Engineer: The target is an ABM domain-containing protein from Emcibacter, with the sequence MKCVTLVRFTPKEKRPSVEYKKFLDGIMHVYAGAEGLRHKYFTVSDSGEAIGIYEWTSRALAEGFFNDDWDRMMQGMATRHALEYLTVRAELDNDAGGFEFYG

The starting minibinder is MNLNKPLTPEQKEAVEDILRRFAEEHGVSPKALEEAVEIVRELNLTKRQAIILVAMFEYLHGGDGEATAEAAEALAQ

Co-folded model of the target and the binder:
Amino acid sequence: MKCVTLVRFTPKEKRPSVEYKKFLDGIMHVYAGAEGLRHKYFTVSDSGEAIGIYEWTSRALAEGFFNDDWDRMMQGMATRHALEYLTVRAELDNDAGGFEFYG
Amino acid sequence: MNLNKPLTPEQKEAVEDILRRFAEEHGVSPKALEEAVEIVRELNLTKRQAIILVAMFEYLHGGDGEATAEAAEALAQ
Repeated sequence: MKCVTLVRFTPKEKRPSVEYKKFLDGIMHVYAGAEGLRHKYFTVSDSGEAIGIYEWTSRALAEGFFNDDWDRMMQGMATRHALEYLTVRAELDNDAGGFEFYG
Repeated sequence: MNLNKPLTPEQKEAVEDILRRFAEEHGVSPKALEEAVEIVRELNLTKRQAIILVAMFEYLHGGDGEATAEAAEALAQ
């Protein structure tokens, strides 16, 4: 069943200062080819928090990506880190004109 | 490059050297550098994870992507 993950990254130091596009160009390839990853949005909240929004073909593949080593890495690098798994129960695509109910 | 392969000891050293050089150039505190280096040393990071670690460190401390690109190049073997 399709899964969405929300990964919230709060840096331990609150002074990120990067040229965002150049930064993204440097990391895009590490997400390319990740098994089961259909889409990722790189977002920033109104408060400046970085939030990754990932669409996965299954929860199991998402759990393989966000393993124990990933979790320990994030805890060491960030003051606060949150990973949420969301089951996609239904999907409306207004561009394709389709509605899908997954259960 | 197989992003799912863990770092070799030589690749860990290369990542640590990149982090150290970046920290000197950007005035990163010794504490922040030590935490990042400790992660590289103690965990069995894959190449993907190591490049993400360098990218996050660079993002947090005002880099422009150069250190991340250097890490990706160093791990491309």

Analyst: None of these binders has been made or tested, so all structures and binding effects are predictions.

Engineer: What does A55M do in the binder's third helix?

Analyst: Predicted binding is essentially unchanged. Methionine touches target Phe23 and Ile27, just as alanine does, so the longer side chain finds no new partner. The starting sequence remains the working design.

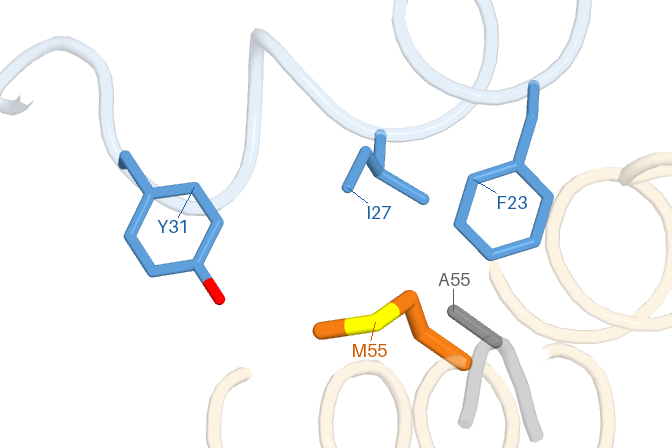
A55M beside target Phe23, Ile27 and Tyr31, with the old side chain gray, the new one orange and target residues blue. Here and below, any dashes link polar atoms that lie close in one sampled model; the text follows the consensus of the predictions, so the two can differ.

Engineer: What about L3Y/H26Q, in the opening loop and first helix?

Analyst: The pair is predicted to stabilize the complex, and this candidate becomes the working design. Leu3 touches only target Val30, whereas tyrosine also lies against target His29 and hydrogen-bonds to it. Binder position 26 has no lasting target contact before or after. Tyrosine is the likelier contributor, though this comparison cannot separate the two.

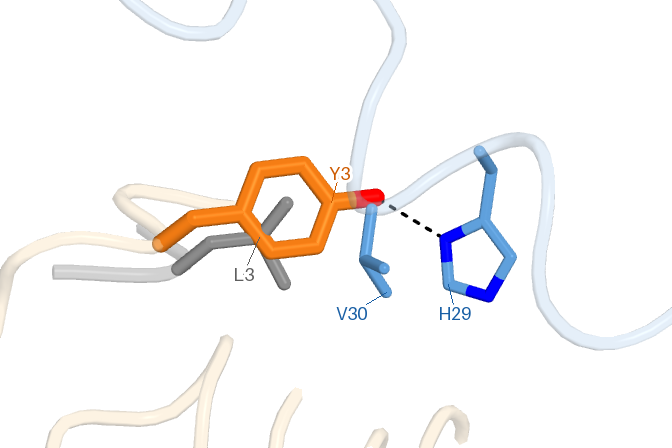
L3Y with target His29 and Val30.

Engineer: And Q49Y, in the third helix?

Analyst: Predicted binding stays about level, so we keep glutamine. It hydrogen-bonds to target Asn67 and touches Met73. Tyrosine bonds instead to the backbone of target Phe65 and rests against Asn67, Trp70 and Met73, apparently an even trade.

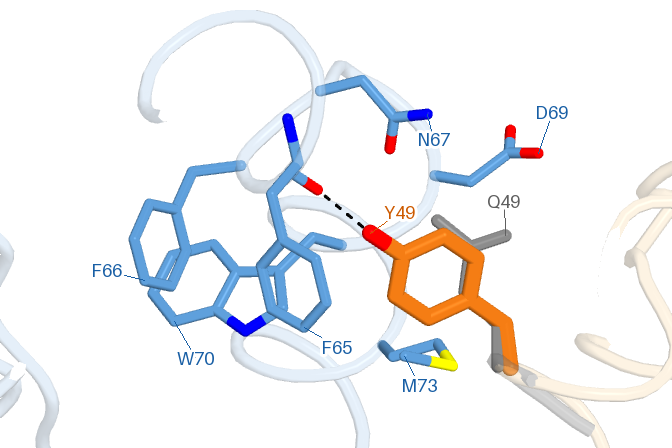
Q49Y among target Phe65, Asn67, Trp70 and Met73.

Engineer: How does L43H fare, in the loop before that helix?

Analyst: Predicted binding is sharply reduced. Leucine leans on target Arg72, perhaps on the nonpolar stem of its side chain, which a polar ring may suit poorly. The candidate cannot be placed reliably on the target, so that explanation is tentative.

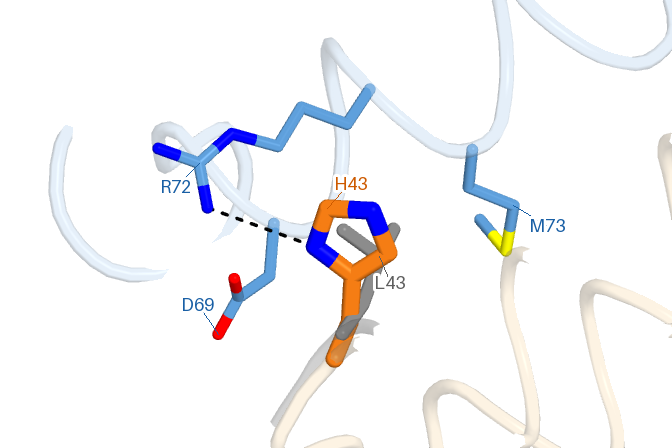
L43H near target Asp69, Arg72 and Met73.

Engineer: What happens with L45K in the same loop?

Analyst: It is predicted to destabilize the complex severely. Leucine only grazes target Asp69 and Met73, and with lysine no trustworthy binding arrangement emerges. Such light contacts don't explain the loss; leucine may help shape the binder's own loop.

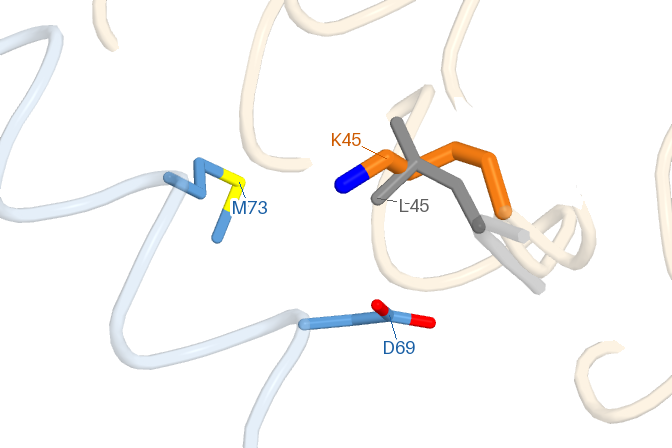
L45K near target Asp69 and Met73.

Engineer: What does I52V do in the third helix?

Analyst: It reduces predicted binding. Isoleucine spans target Val30, Tyr31 and Met73, while valine, one carbon shorter, reaches only Met73. That probably leaves this hydrophobic patch underfilled.

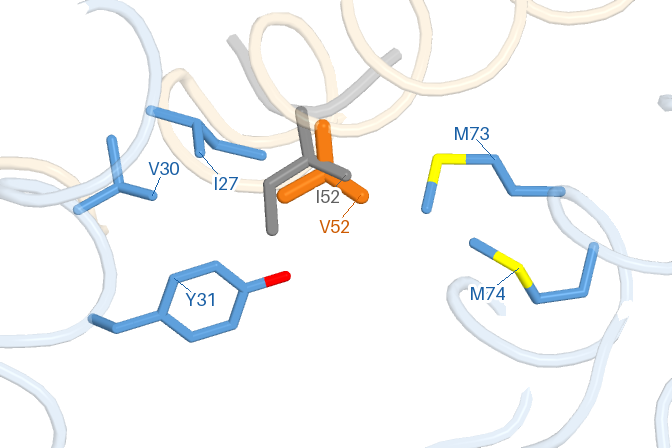
I52V with target Val30, Tyr31 and Met73.

Engineer: How about A55R?

Analyst: The complex is predicted to be less stable. Alanine touches target Phe23; arginine adds contact with Ile27 and a hydrogen bond to the Phe23 backbone. Since methionine is tolerated here, the cost may come from putting a charge against nonpolar residues rather than from length alone.

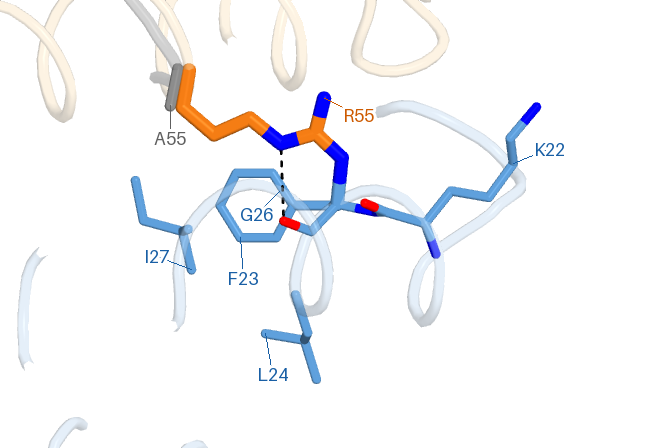
A55R beside target Phe23 and Ile27.

Engineer: What does Y3F show?

Analyst: Predicted binding is reduced. Phenylalanine keeps the ring contacts with target His29 and Val30 but loses the hydrogen bond to His29. Only the hydroxyl differs, which suggests that this bond matters. Tyr3 stays.

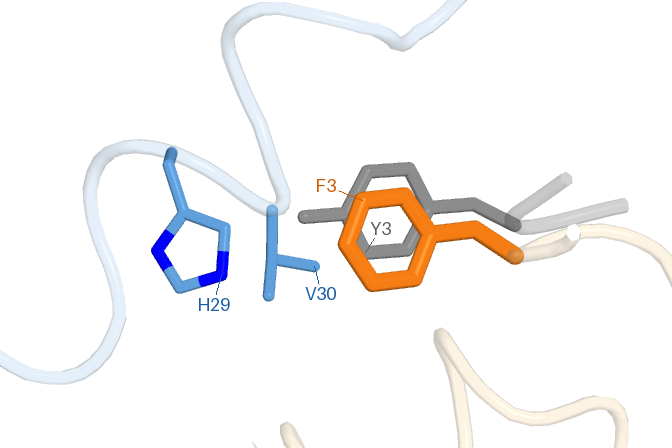
Y3F against target His29 and Val30.

Engineer: And I39V/L53M, in the second and third helices?

Analyst: Together they leave predicted binding about the same, and neither is adopted. Valine keeps isoleucine's contact with target Met73 but loses Gly76, while methionine extends leucine's reach from target Met73 to Met77. A loss and a gain may cancel.

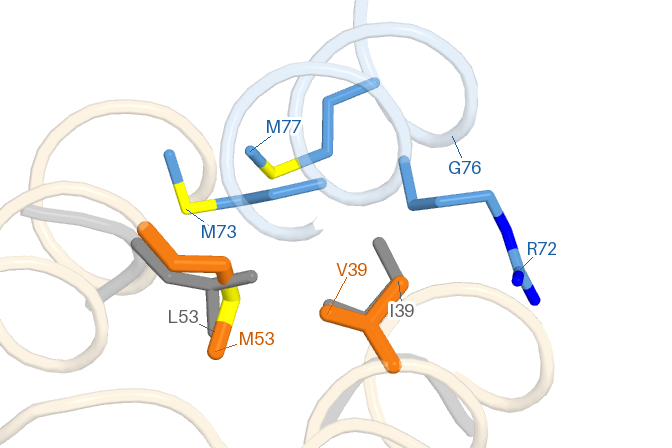
I39V/L53M with target Met73, Gly76 and Met77.

Engineer: What comes of L45I?

Analyst: Predicted binding drops. Isoleucine still brushes target Asp69 but loses leucine's faint contact with Met73, and binder Ile52 also loses Met73. Branching nearer the backbone may fit this loop less well.

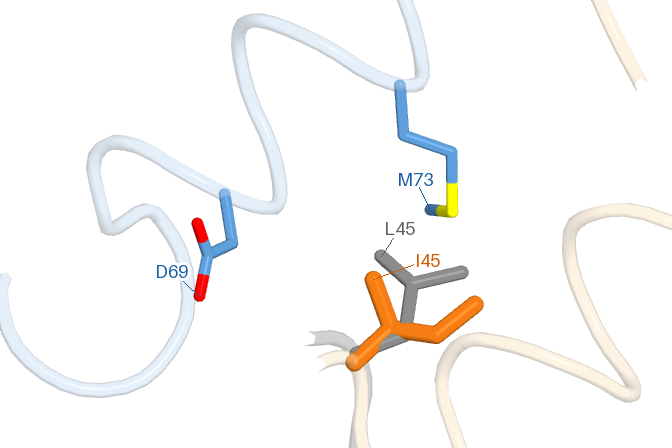
L45I beside target Asp69 and Met73.

Engineer: And L45F?

Analyst: This mutation is predicted to destabilize the complex. The ring meets target Met73 more fully than leucine does, but binder Gln49 loses its own contact there. With lysine and isoleucine also disfavored, the position seems to need leucine's shape as well as its hydrophobicity.

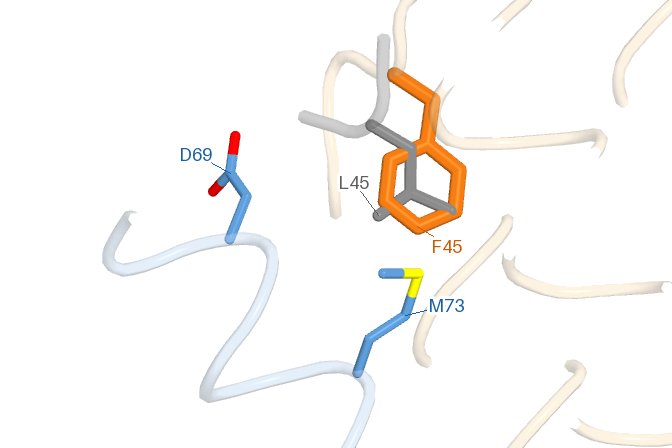
L45F beside target Asp69 and Met73.

Engineer: What is the effect of L43D?

Analyst: Predicted binding falls steeply. Aspartate might seem a natural partner for target Arg72, which leucine touches, but no dependable model of the complex results. As with histidine, losing a nonpolar side chain is a plausible cause.

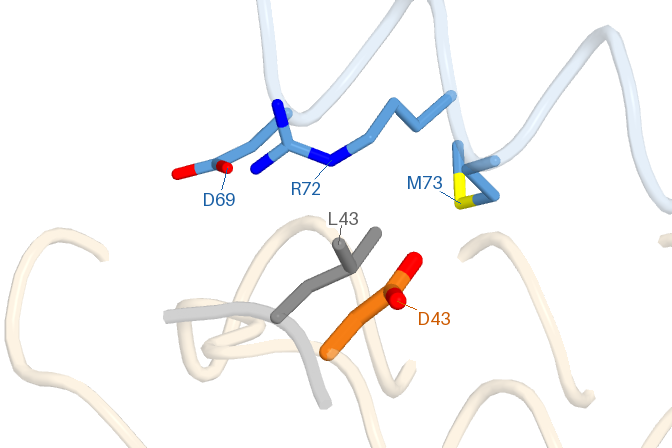
L43D near target Asp69, Arg72 and Met73.

Engineer: What about L60Q, late in the third helix?

Analyst: Predicted binding is greatly improved, making this the working design. Leucine rests against target Pro11 and Met77, whereas glutamine hydrogen-bonds to the Met77 backbone. Its amide probably satisfies a polar group that leucine cannot. Elsewhere, binder Tyr59 gains a backbone hydrogen bond to target Arg15, and binder Ile52 shifts from target Met73 to Trp70.

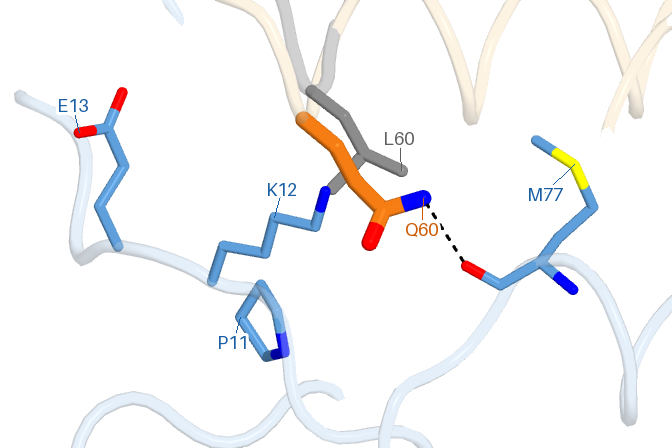
L60Q among target Pro11, Lys12, Glu13 and Met77.

Engineer: How does L43F/M56I compare, in the loop and third helix?

Analyst: It reduces predicted binding. Phenylalanine keeps leucine's current contacts with target Arg72 and Met73 but loses Asp69. Isoleucine meets target Phe9, Met74 and Met77, as methionine does. The binder also loses Tyr59's bond to target Arg15 and Asp64's salt bridge to target Lys22. Neither mutation can be blamed alone.

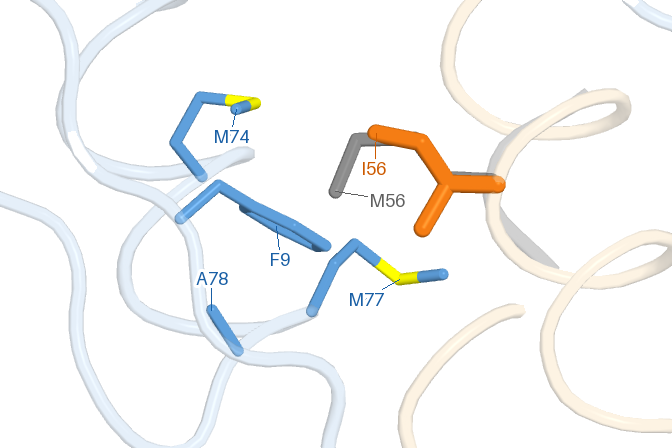
M56I with target Phe9, Met74 and Met77.

Engineer: And A32D, in the second helix?

Analyst: The prediction is a less stable complex. Alanine has no persistent target contact, and aspartate brings a negative charge near target Glu13. Repulsion is a likely cause, although binder Tyr3 also loses its bond to target His29.

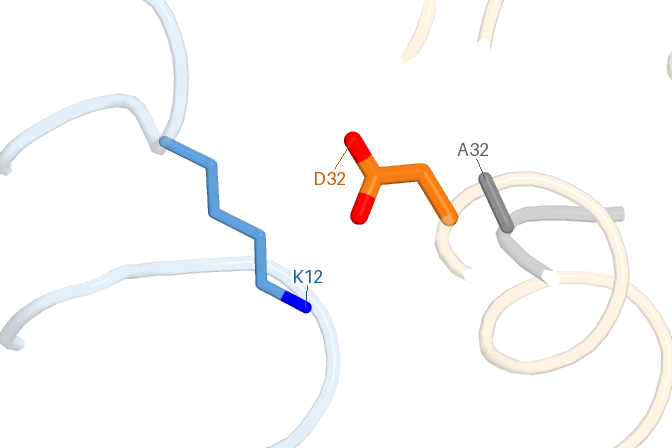
A32D near target Lys12.

Engineer: What does M56H do on its own?

Analyst: Predicted binding hardly changes, so methionine stays. Histidine retains the contacts with target Phe9 and Met77 and exchanges Met74 for Phe23. Its ring may sit well enough among those aromatic residues to make up the difference.

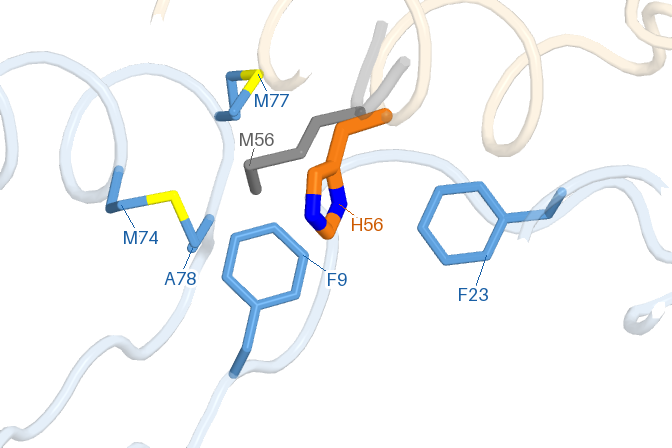
M56H among target Phe9, Phe23, Met74 and Met77.

Engineer: What about A72T, in the fourth helix?

Analyst: It improves predicted binding and joins the working design. Alanine scarcely reaches target His29, while threonine sits against it and forms a hydrogen bond. Binder Thr68 also gains contact with target Gly26. These gains seem to outweigh losing binder Ile52's contact with target Tyr31 and the salt bridge to target Lys22.

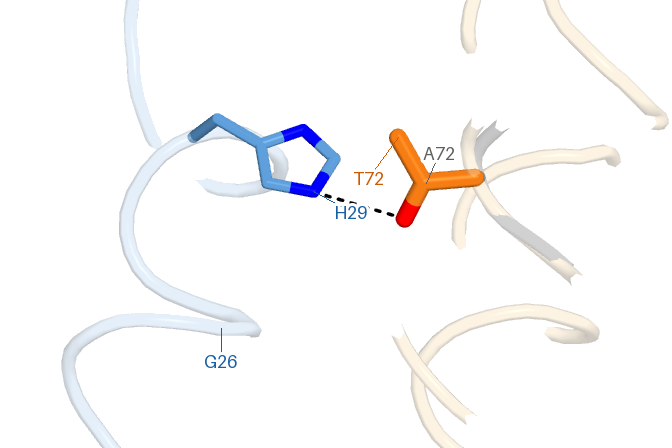
A72T with target Gly26 and His29.

Engineer: And E24K, in the first helix?

Analyst: Predicted binding is effectively unchanged, and the mutation is set aside. Neither side chain holds a contact with the target, which probably explains why reversing the charge matters so little.

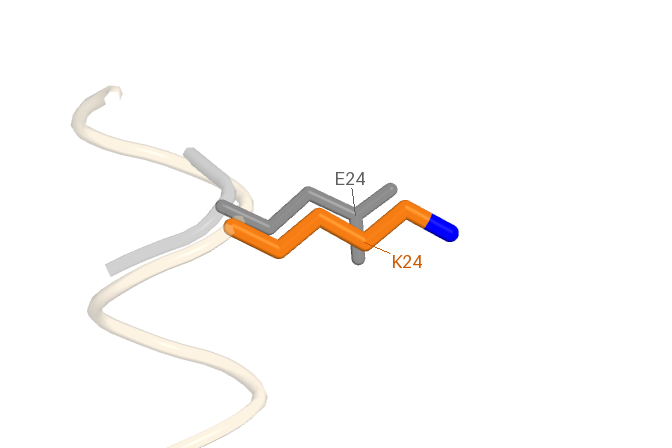
E24K, with no target residue close enough to be drawn.

Engineer: How does F57I/T72E fare, in the third and fourth helices?

Analyst: The pair is predicted to destabilize the complex. Isoleucine still touches target Met77, and glutamate still contacts and hydrogen-bonds to target His29. Only binder Ile51's contact with His29 disappears, so the contacts explain little, and either mutation could be responsible.

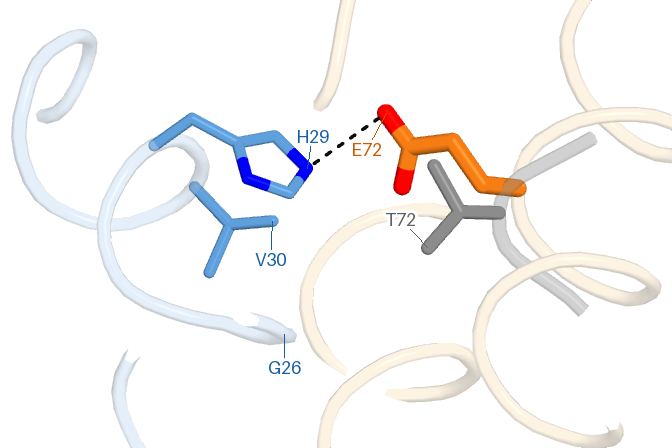
T72E beside target Gly26, His29 and Val30.

Engineer: Which design is best overall?

Analyst: The one carrying L3Y/H26Q/L60Q/A72T, with a confidently modelled interface and predicted binding far better than at the start. Its sequence is MNYNKPLTPEQKEAVEDILRRFAEEQGVSPKALEEAVEIVRELNLTKRQAIILVAMFEYQHGGDGEATAEATEALAQ

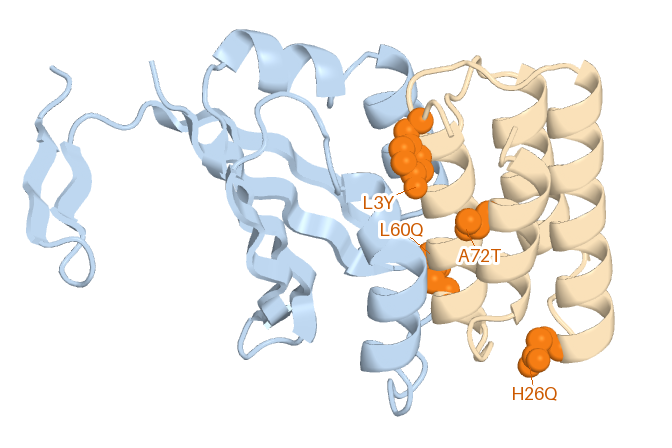
The whole final complex, with the target pale blue, the binder pale orange and side chains that differ from the start as orange spheres.

Engineer: What does this target want from a binder?

Analyst: The predictions favor a hydrophobic center with well-placed, neutral hydrogen-bonding groups around it. The binder's third helix carries most of the interface: Ile52 covers target Val30 and Trp70, Ala55 and Tyr59 meet target Phe23, and Leu53, Met56 and Phe57 gather around target Met77, helped by Ile39 from the second helix. In the binder's loop, leucine is preferred at both 43 and 45.

Among the polar groups, binder Gln60 brings the largest predicted gain, and in the final model it bonds to the backbones of target Lys12, Glu13 and Met77. Binder Tyr3 and Thr72 both offer hydroxyls to target His29. Binder Arg48, Gln49 and Glu35 pair with the target's Val30 backbone, Asn67 and Lys12, respectively.

Binder positions 49, 55 and 56 allow some variation, but the predictions argue against shortening Ile52, removing Tyr3's hydroxyl, placing aspartate near target Glu13, or introducing the charges tried at binder positions 43, 45 and 55.